Target, a gamma-glutamylcyclotransferase family protein from Demequina: MTIEHPARLVAAAPADAPAHDAGLDLPYIVYGTLRPGGLNSHLVTTHGGRWGASLALPGYVMLDSPHGYPYLVPLDPARASAVPVRADLVEPPADATAQAALRAALDELETYRGPGGDNEYERVAVRIDDAGVERCAWIYVVSAAVPTEGLPLIGHGDWMEWSRA

Starting minibinder, 87 residues: MRRRRREREERELERREEELARELSPDEAKVFQQYSRSIERYVKDLKLRLRAYKKIFELVKKHGGKFNKEFIAESKKVLFELLKEQQ

Predicted starting complex, target first:
Amino acid sequence: MTIEHPARLVAAAPADAPAHDAGLDLPYIVYGTLRPGGLNSHLVTTHGGRWGASLALPGYVMLDSPHGYPYLVPLDPARASAVPVRADLVEPPADATAQAALRAALDELETYRGPGGDNEYERVAVRIDDAGVERCAWIYVVSAAVPTEGLPLIGHGDWMEWSRA
Amino acid sequence: MRRRRREREERELERREEELARELSPDEAKVFQQYSRSIERYVKDLKLRLRAYKKIFELVKKHGGKFNKEFIAESKKVLFELLKEQQ
């Protein structure tokens, strides 16, 4: 067992975030069905991805949906819950063609069709610190177009725990 | 009185859900049972809940227990219609 250094969220919406069609070599933050043991975790390994460090996401709220997957809503850090969302990093493969295939598979699953698209999730960049190295990472957060009023709060922030209950 | 009757009906529905789960492979049952928790949270009308279990059971079988885009789209449609009836 060698997972001893969780990564840390440094900043949301970094000024130097890559363009939406770039950053194929950057990791993805997963907090729902794509996490290890989740119902879609096979999508990660099928496309050459590997789970990296675990991560806690302060400044986010996790909501349940009736569809069997969560929504993540970024909030003002001053209003964030003291219980951060549980997540893991997905490291993309080294091969550029495989990187693009992973991106395409994740964008398809999350219904992200680029900026201004008819999206269920938006793929945005955040800055993380992973073992003393800062870099951008991608995360899918619920699109503003999706109605979330009245959805149950997953207060403990752990989809794997919630989905088993 | 209302509470006692509802509790009995909920226990009966739980038994029906468990019966359906036993008919499924382990992979299918995992998806079905996860969805059953969602059904219980969102479908409050107990008659509609039974229909929801049966409809999702058939979708899980149709898709072989895969939680893929096709299953998700079909299950969204089922749940949307049931929630509309509940209103």

The site on the target is made mostly of loops, including G37, L39 and N40 and a stretch that runs from strand residue D64 through P66 and H67 to Y69. Acidic E108, E110 and E120 lie along one part of it, and W162 to A165 along another. The binder meets this surface with its second helix, its fourth helix and a loop carrying F67. All structures here are modeled, and every statement about binding is a prediction drawn from them, not a measurement. Substitutions always refer to the binder, and each variant is compared with the baseline, the best design up to that point.

The first variant carries R37Q, which is predicted to impair binding severely. In the starting design, R37 on the second helix rests against target A165. Glutamine is shorter and uncharged, and the model can no longer place the binder reliably. Reach or charge may matter here, though such a modest contact hardly explains so large a loss.

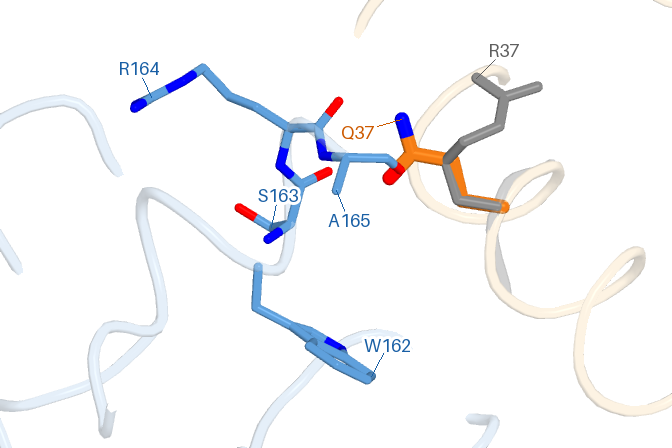
R37Q laid onto the baseline structure near target W162 to A165, with the old side chain gray, the new one orange and target residues blue. Dashes in these pictures mark polar contacts in a single prediction; the text goes by what most predictions agree on, which may be fewer bonds.

If we introduce Y42R, the prediction is looser binding. Y42, also on the second helix, hydrogen-bonds to target D64 and lies against D64, S65, P66 and P152. Arginine could in principle pair with the aspartate, but no dependable arrangement emerges, suggesting that a flexible charged chain is a poor replacement for the ring.

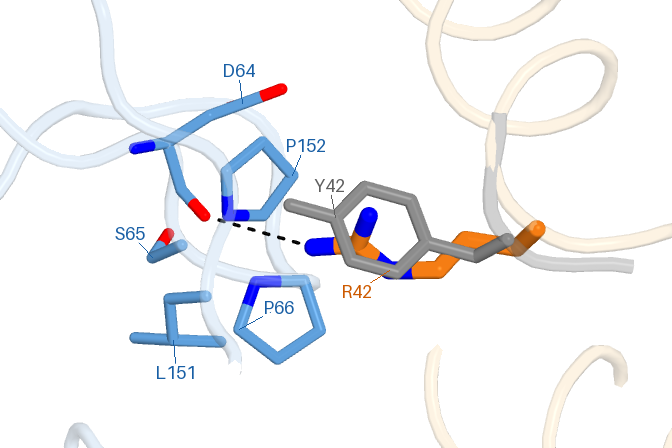
Y42R beside target D64, S65, P66 and P152.

The predicted effect of R41H on binding is strongly negative. R41 lies against target W162, and arginine's flat, charged tip is well suited to an aromatic surface. Histidine has less reach and is mostly neutral. The resulting complex is too uncertain to show what it does instead.

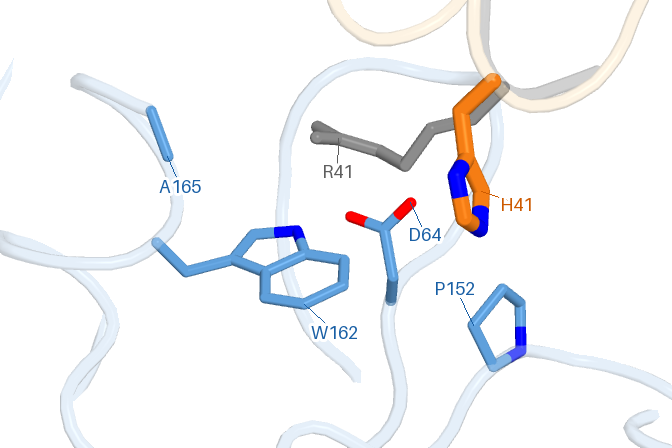
R41H laid onto the baseline structure near target D64, W162 and A165.

With Y42V, the binder's modeled hold on the target loosens sharply. Valine cannot hydrogen-bond to target D64 and is probably too small to cover P66 and P152 as tyrosine does. The binder's position becomes uncertain.

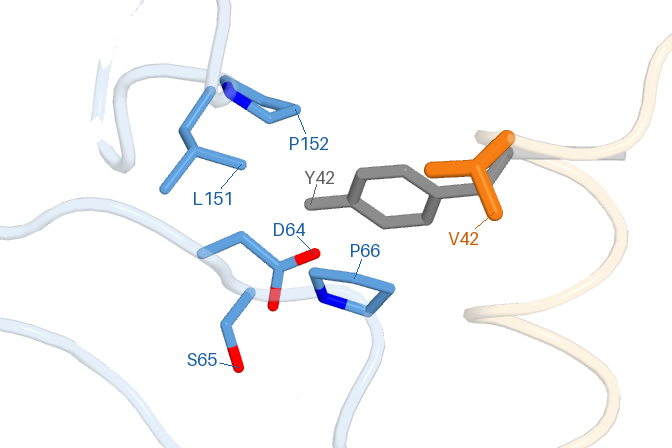
Y42V laid onto the baseline structure near target D64, P66 and P152.

R41N appears to weaken predicted binding greatly. Asparagine offers little surface to replace the arginine against target W162, and no trustworthy complex results. In this baseline, neither shorter side chain stands in for R41.

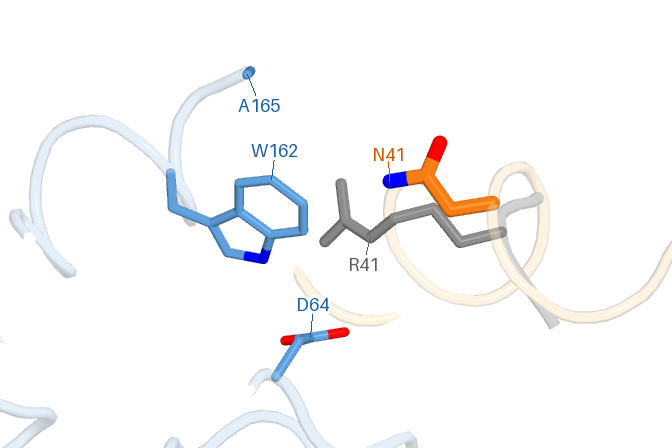
R41N laid onto the baseline structure near target D64, W162 and A165.

The next variant carries Y42K, which is modeled as badly impairing binding. The tyrosine's contacts give way to an unresolved interface. As with arginine, a positive charge near target D64 does not seem to make up for a ring that fits against the prolines.

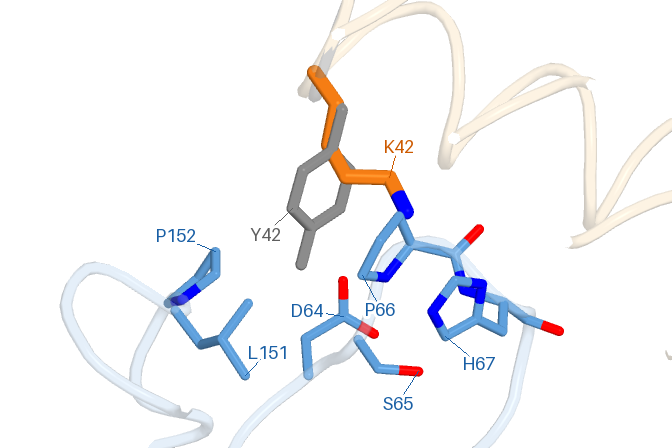
Y42K laid onto the baseline structure near target D64, P66 and P152.

If we introduce K76E, we can expect much looser binding. K76, on the fourth helix, forms a salt bridge with target E120, hydrogen-bonds to target Y69 and leans on H67. The model finds no convincing fit for the glutamate variant, plausibly because an attraction to E120 becomes a repulsion.

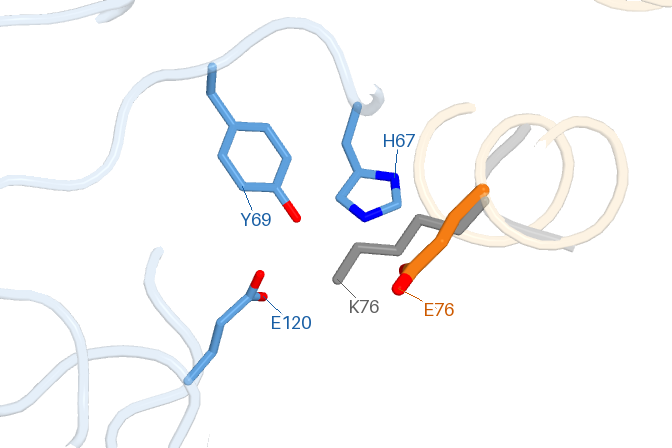
K76E laid onto the baseline structure near target H67, Y69 and E120.

The predicted effect of F67Y is roughly neutral. The binder's F67 sits against target L39, G68 and Y69, with its backbone hydrogen-bonded to N40. Tyrosine instead touches target T33, L39 and N40 and hydrogen-bonds to the backbone of H67 and G68, while binder L79 loses contact with target P66. The gains and losses seem to cancel, so the baseline keeps phenylalanine.

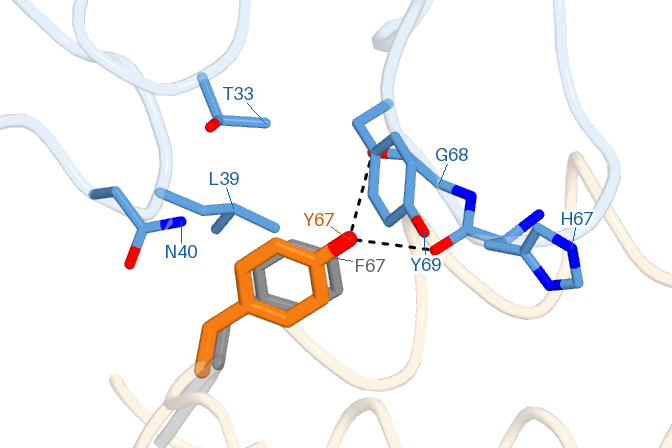
F67Y among target T33, L39, N40, H67, G68 and Y69.

With I72R, the predicted hold on the target tightens. I72, on the fourth helix, rests on target Y69. Arginine preserves that contact and reaches on to hydrogen-bond with the backbone of target L109. Elsewhere, binder Q34 gains a hydrogen bond to target S163, although binder K69 comes close to the like charge of target R113. A longer side chain seems useful here, and I72R enters the baseline.

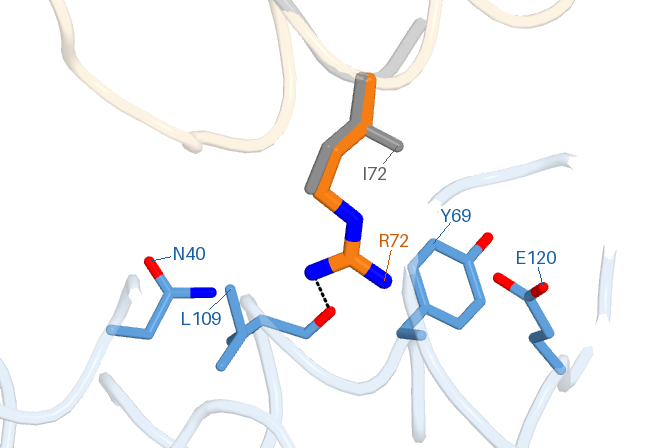
I72R near target N40, Y69, L109 and E120.

Y42H, F67N and R72D together appear to damage predicted binding heavily. They alter the ring beside target D64, remove the aromatic group against target L39 and Y69, and put a short acid where arginine reached target L109. The last two are chemically plausible culprits, but the complex is poorly defined and the three effects cannot be separated.

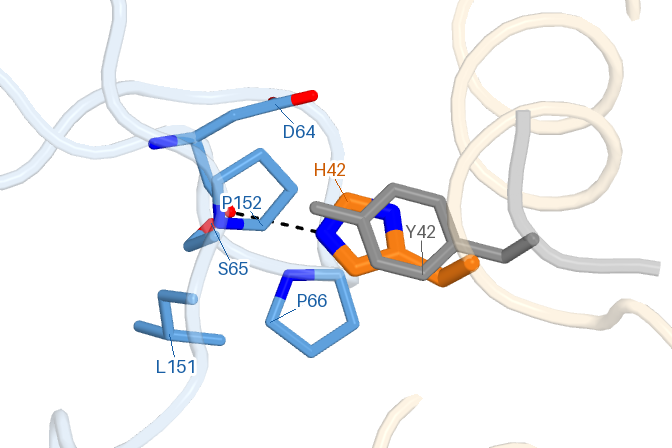
Y42H beside target D64, S65, P66 and P152.

Modeled next is L79M, and it is predicted to enhance binding greatly. L79, on the fourth helix, only grazes target P66, and methionine just brushes P66 and H67. Binder L83 now settles against P66, and binder R41 trades a salt bridge with target D64 for a hydrogen bond to the backbone of A165. The methionine's own contacts do not explain the size of the gain, which may come from a shift in how the helices sit. L79M is carried forward.

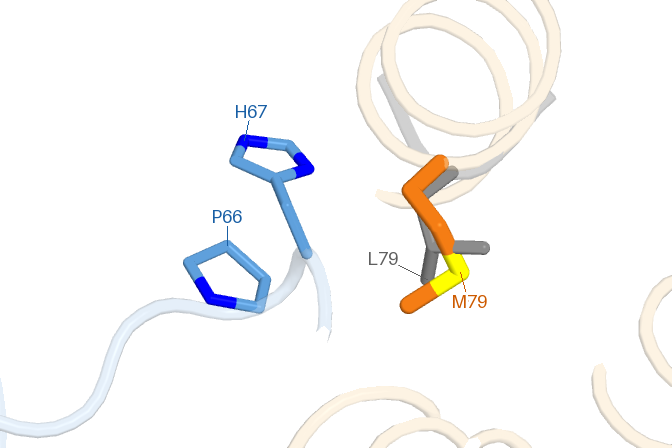
L79M next to target P66 and H67.

If we introduce K30E, predicted binding stays about the same. K30, on the second helix, hydrogen-bonds to the backbone of target G37 and touches L39. Glutamate keeps only the L39 contact, and binder R41 loses its bond to target A165. Neither bond seems essential, but nothing is gained and K30 stays.

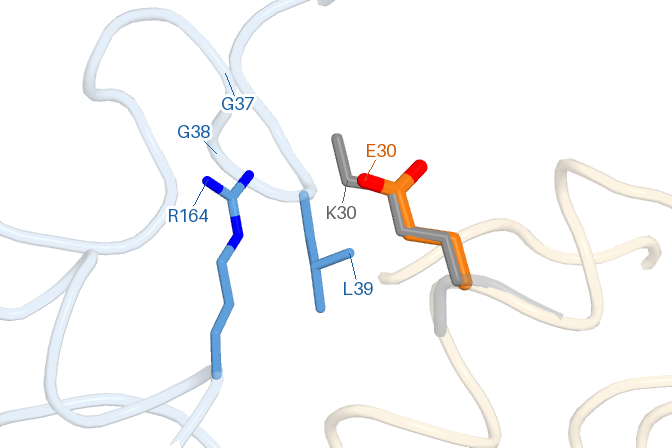
K30E near target G37, L39 and R164.

The combined effect of Y42H, K69R and F80E on predicted binding is positive. H42 keeps the tyrosine's packing and its hydrogen bond to target D64, and adds bonds to the backbone of D64 and S65. On the fourth helix, binder R69 retains the lysine's salt bridge with target E108 and its proximity to R113. E80 just reaches target H67, whereas F80 had no lasting target contact.

Elsewhere, binder R41 returns from target A165 to its salt bridge with D64, and binder Q34 packs against target S163. Binder K30 loses its bond to target G37, and binder E70 approaches the like charge of target E108. The histidine's extra bonds are an appealing explanation, but no substitution can be credited alone. All three join the baseline.

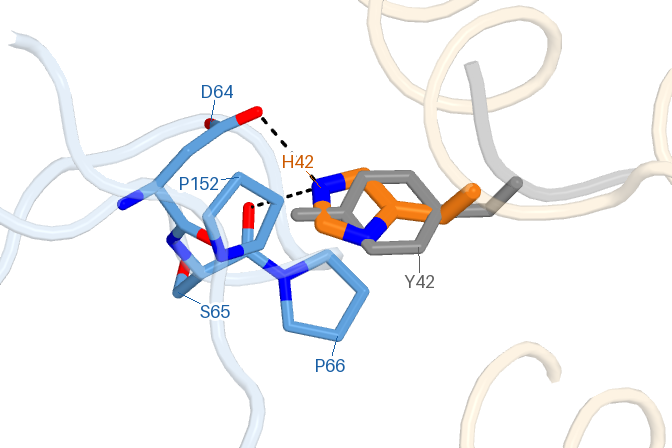
Y42H with target D64, S65, P66 and P152.

With R72K, the modeled hold is essentially unchanged. In this baseline, R72 lies against target Y69 and L109 and forms a salt bridge with E110. Lysine keeps the Y69 contact and the salt bridge, and hydrogen-bonds to the L109 backbone. Either long, basic side chain seems to serve, and arginine remains.

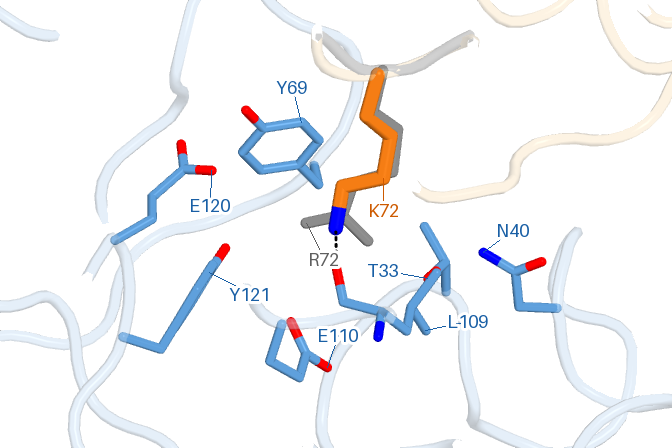
R72K near target Y69, L109, E110 and E120.

Q34E, Y35K and R41H, all on the second helix, appear to cut predicted binding sharply. E34 still touches target L39 and S163 but loses the hydrogen bond to S163. K35 replaces the tyrosine's packing on target H67 with a bond to its backbone. H41 still meets target W162 and D64, with a hydrogen bond in place of the salt bridge.

Binder F67 also loses its contacts with target T33 and G68 and its backbone bond to N40. New contacts from binder K30 to target G37 and binder R37 to target R164 do not compensate. The loss echoes the earlier R41H result, though the other substitutions may share the blame.

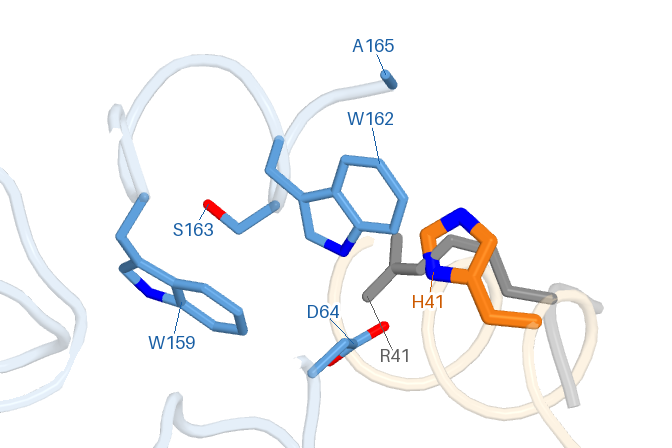
R41H near target D64, W159, W162 and A165.

Modeled together, R41N, R69N and R72M leave predicted binding about level. N41 hydrogen-bonds to target D64 but gives up W162. Binder N69 contacts target E108 and its backbone, and M72 still covers target Y69 and L109. The salt bridges to D64, E108 and E110 disappear, but so do the like-charge approaches to target R113 and E108, which may offset the cost.

Binder K30 regains target G37, binder Y35 touches target G68, and binder S38 moves its backbone-directed bond from target P66 to G68. Since R41N alone was very damaging in the starting design, the need for arginine seems to depend on the rest of the interface. The baseline is retained.

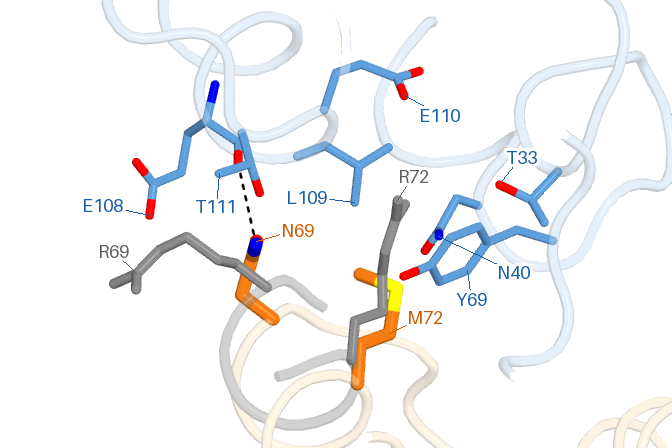
R72M and R69N near target Y69, E108, L109 and E110.

The best design carries Y42H, K69R, I72R, L79M and F80E. It is predicted to bind far better than the start, with a well-defined modeled interface.

Final sequence: MRRRRREREERELERREEELARELSPDEAKVFQQYSRSIERHVKDLKLRLRAYKKIFELVKKHGGKFNREFRAESKKVMEELLKEQQ

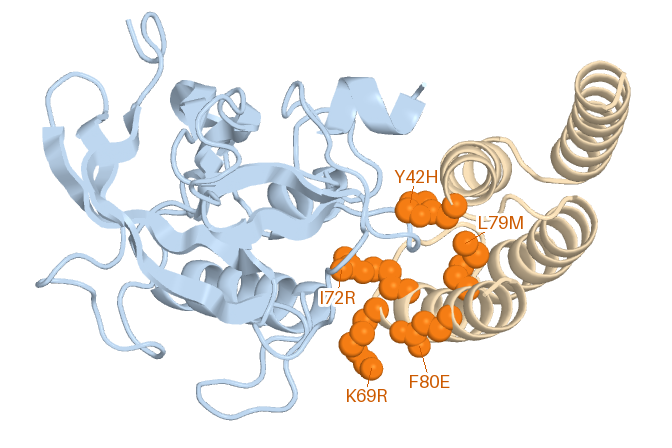
The final complex, with the target pale blue, the binder pale orange and side chains that differ from the start as orange spheres.

The predictions favor a binder that covers the target's D64 to Y69 stretch and anchors on both sides of it. Binder position 42 suits a ring that can hydrogen-bond, histidine or tyrosine, against target D64, P66 and P152. Valine, lysine and arginine are best avoided there. Position 67 accepts phenylalanine or tyrosine against target L39 and N40. Arginine is the safer choice at 37, beside target A165, and at 41, between target D64 and W162, although asparagine at 41 is tolerated in one later combination.

On the fourth helix, the predictions favor lysine at 76 facing target E120 and a long side chain at 72 across target Y69 and L109. Arginine or lysine serves at 72, as does methionine in combination, so length may matter more than charge. Methionine is favored at 79 despite its light contact, while position 30 tolerates a charge reversal. Acids facing the target's glutamates are a risk, clearly at 76 and possibly at 72.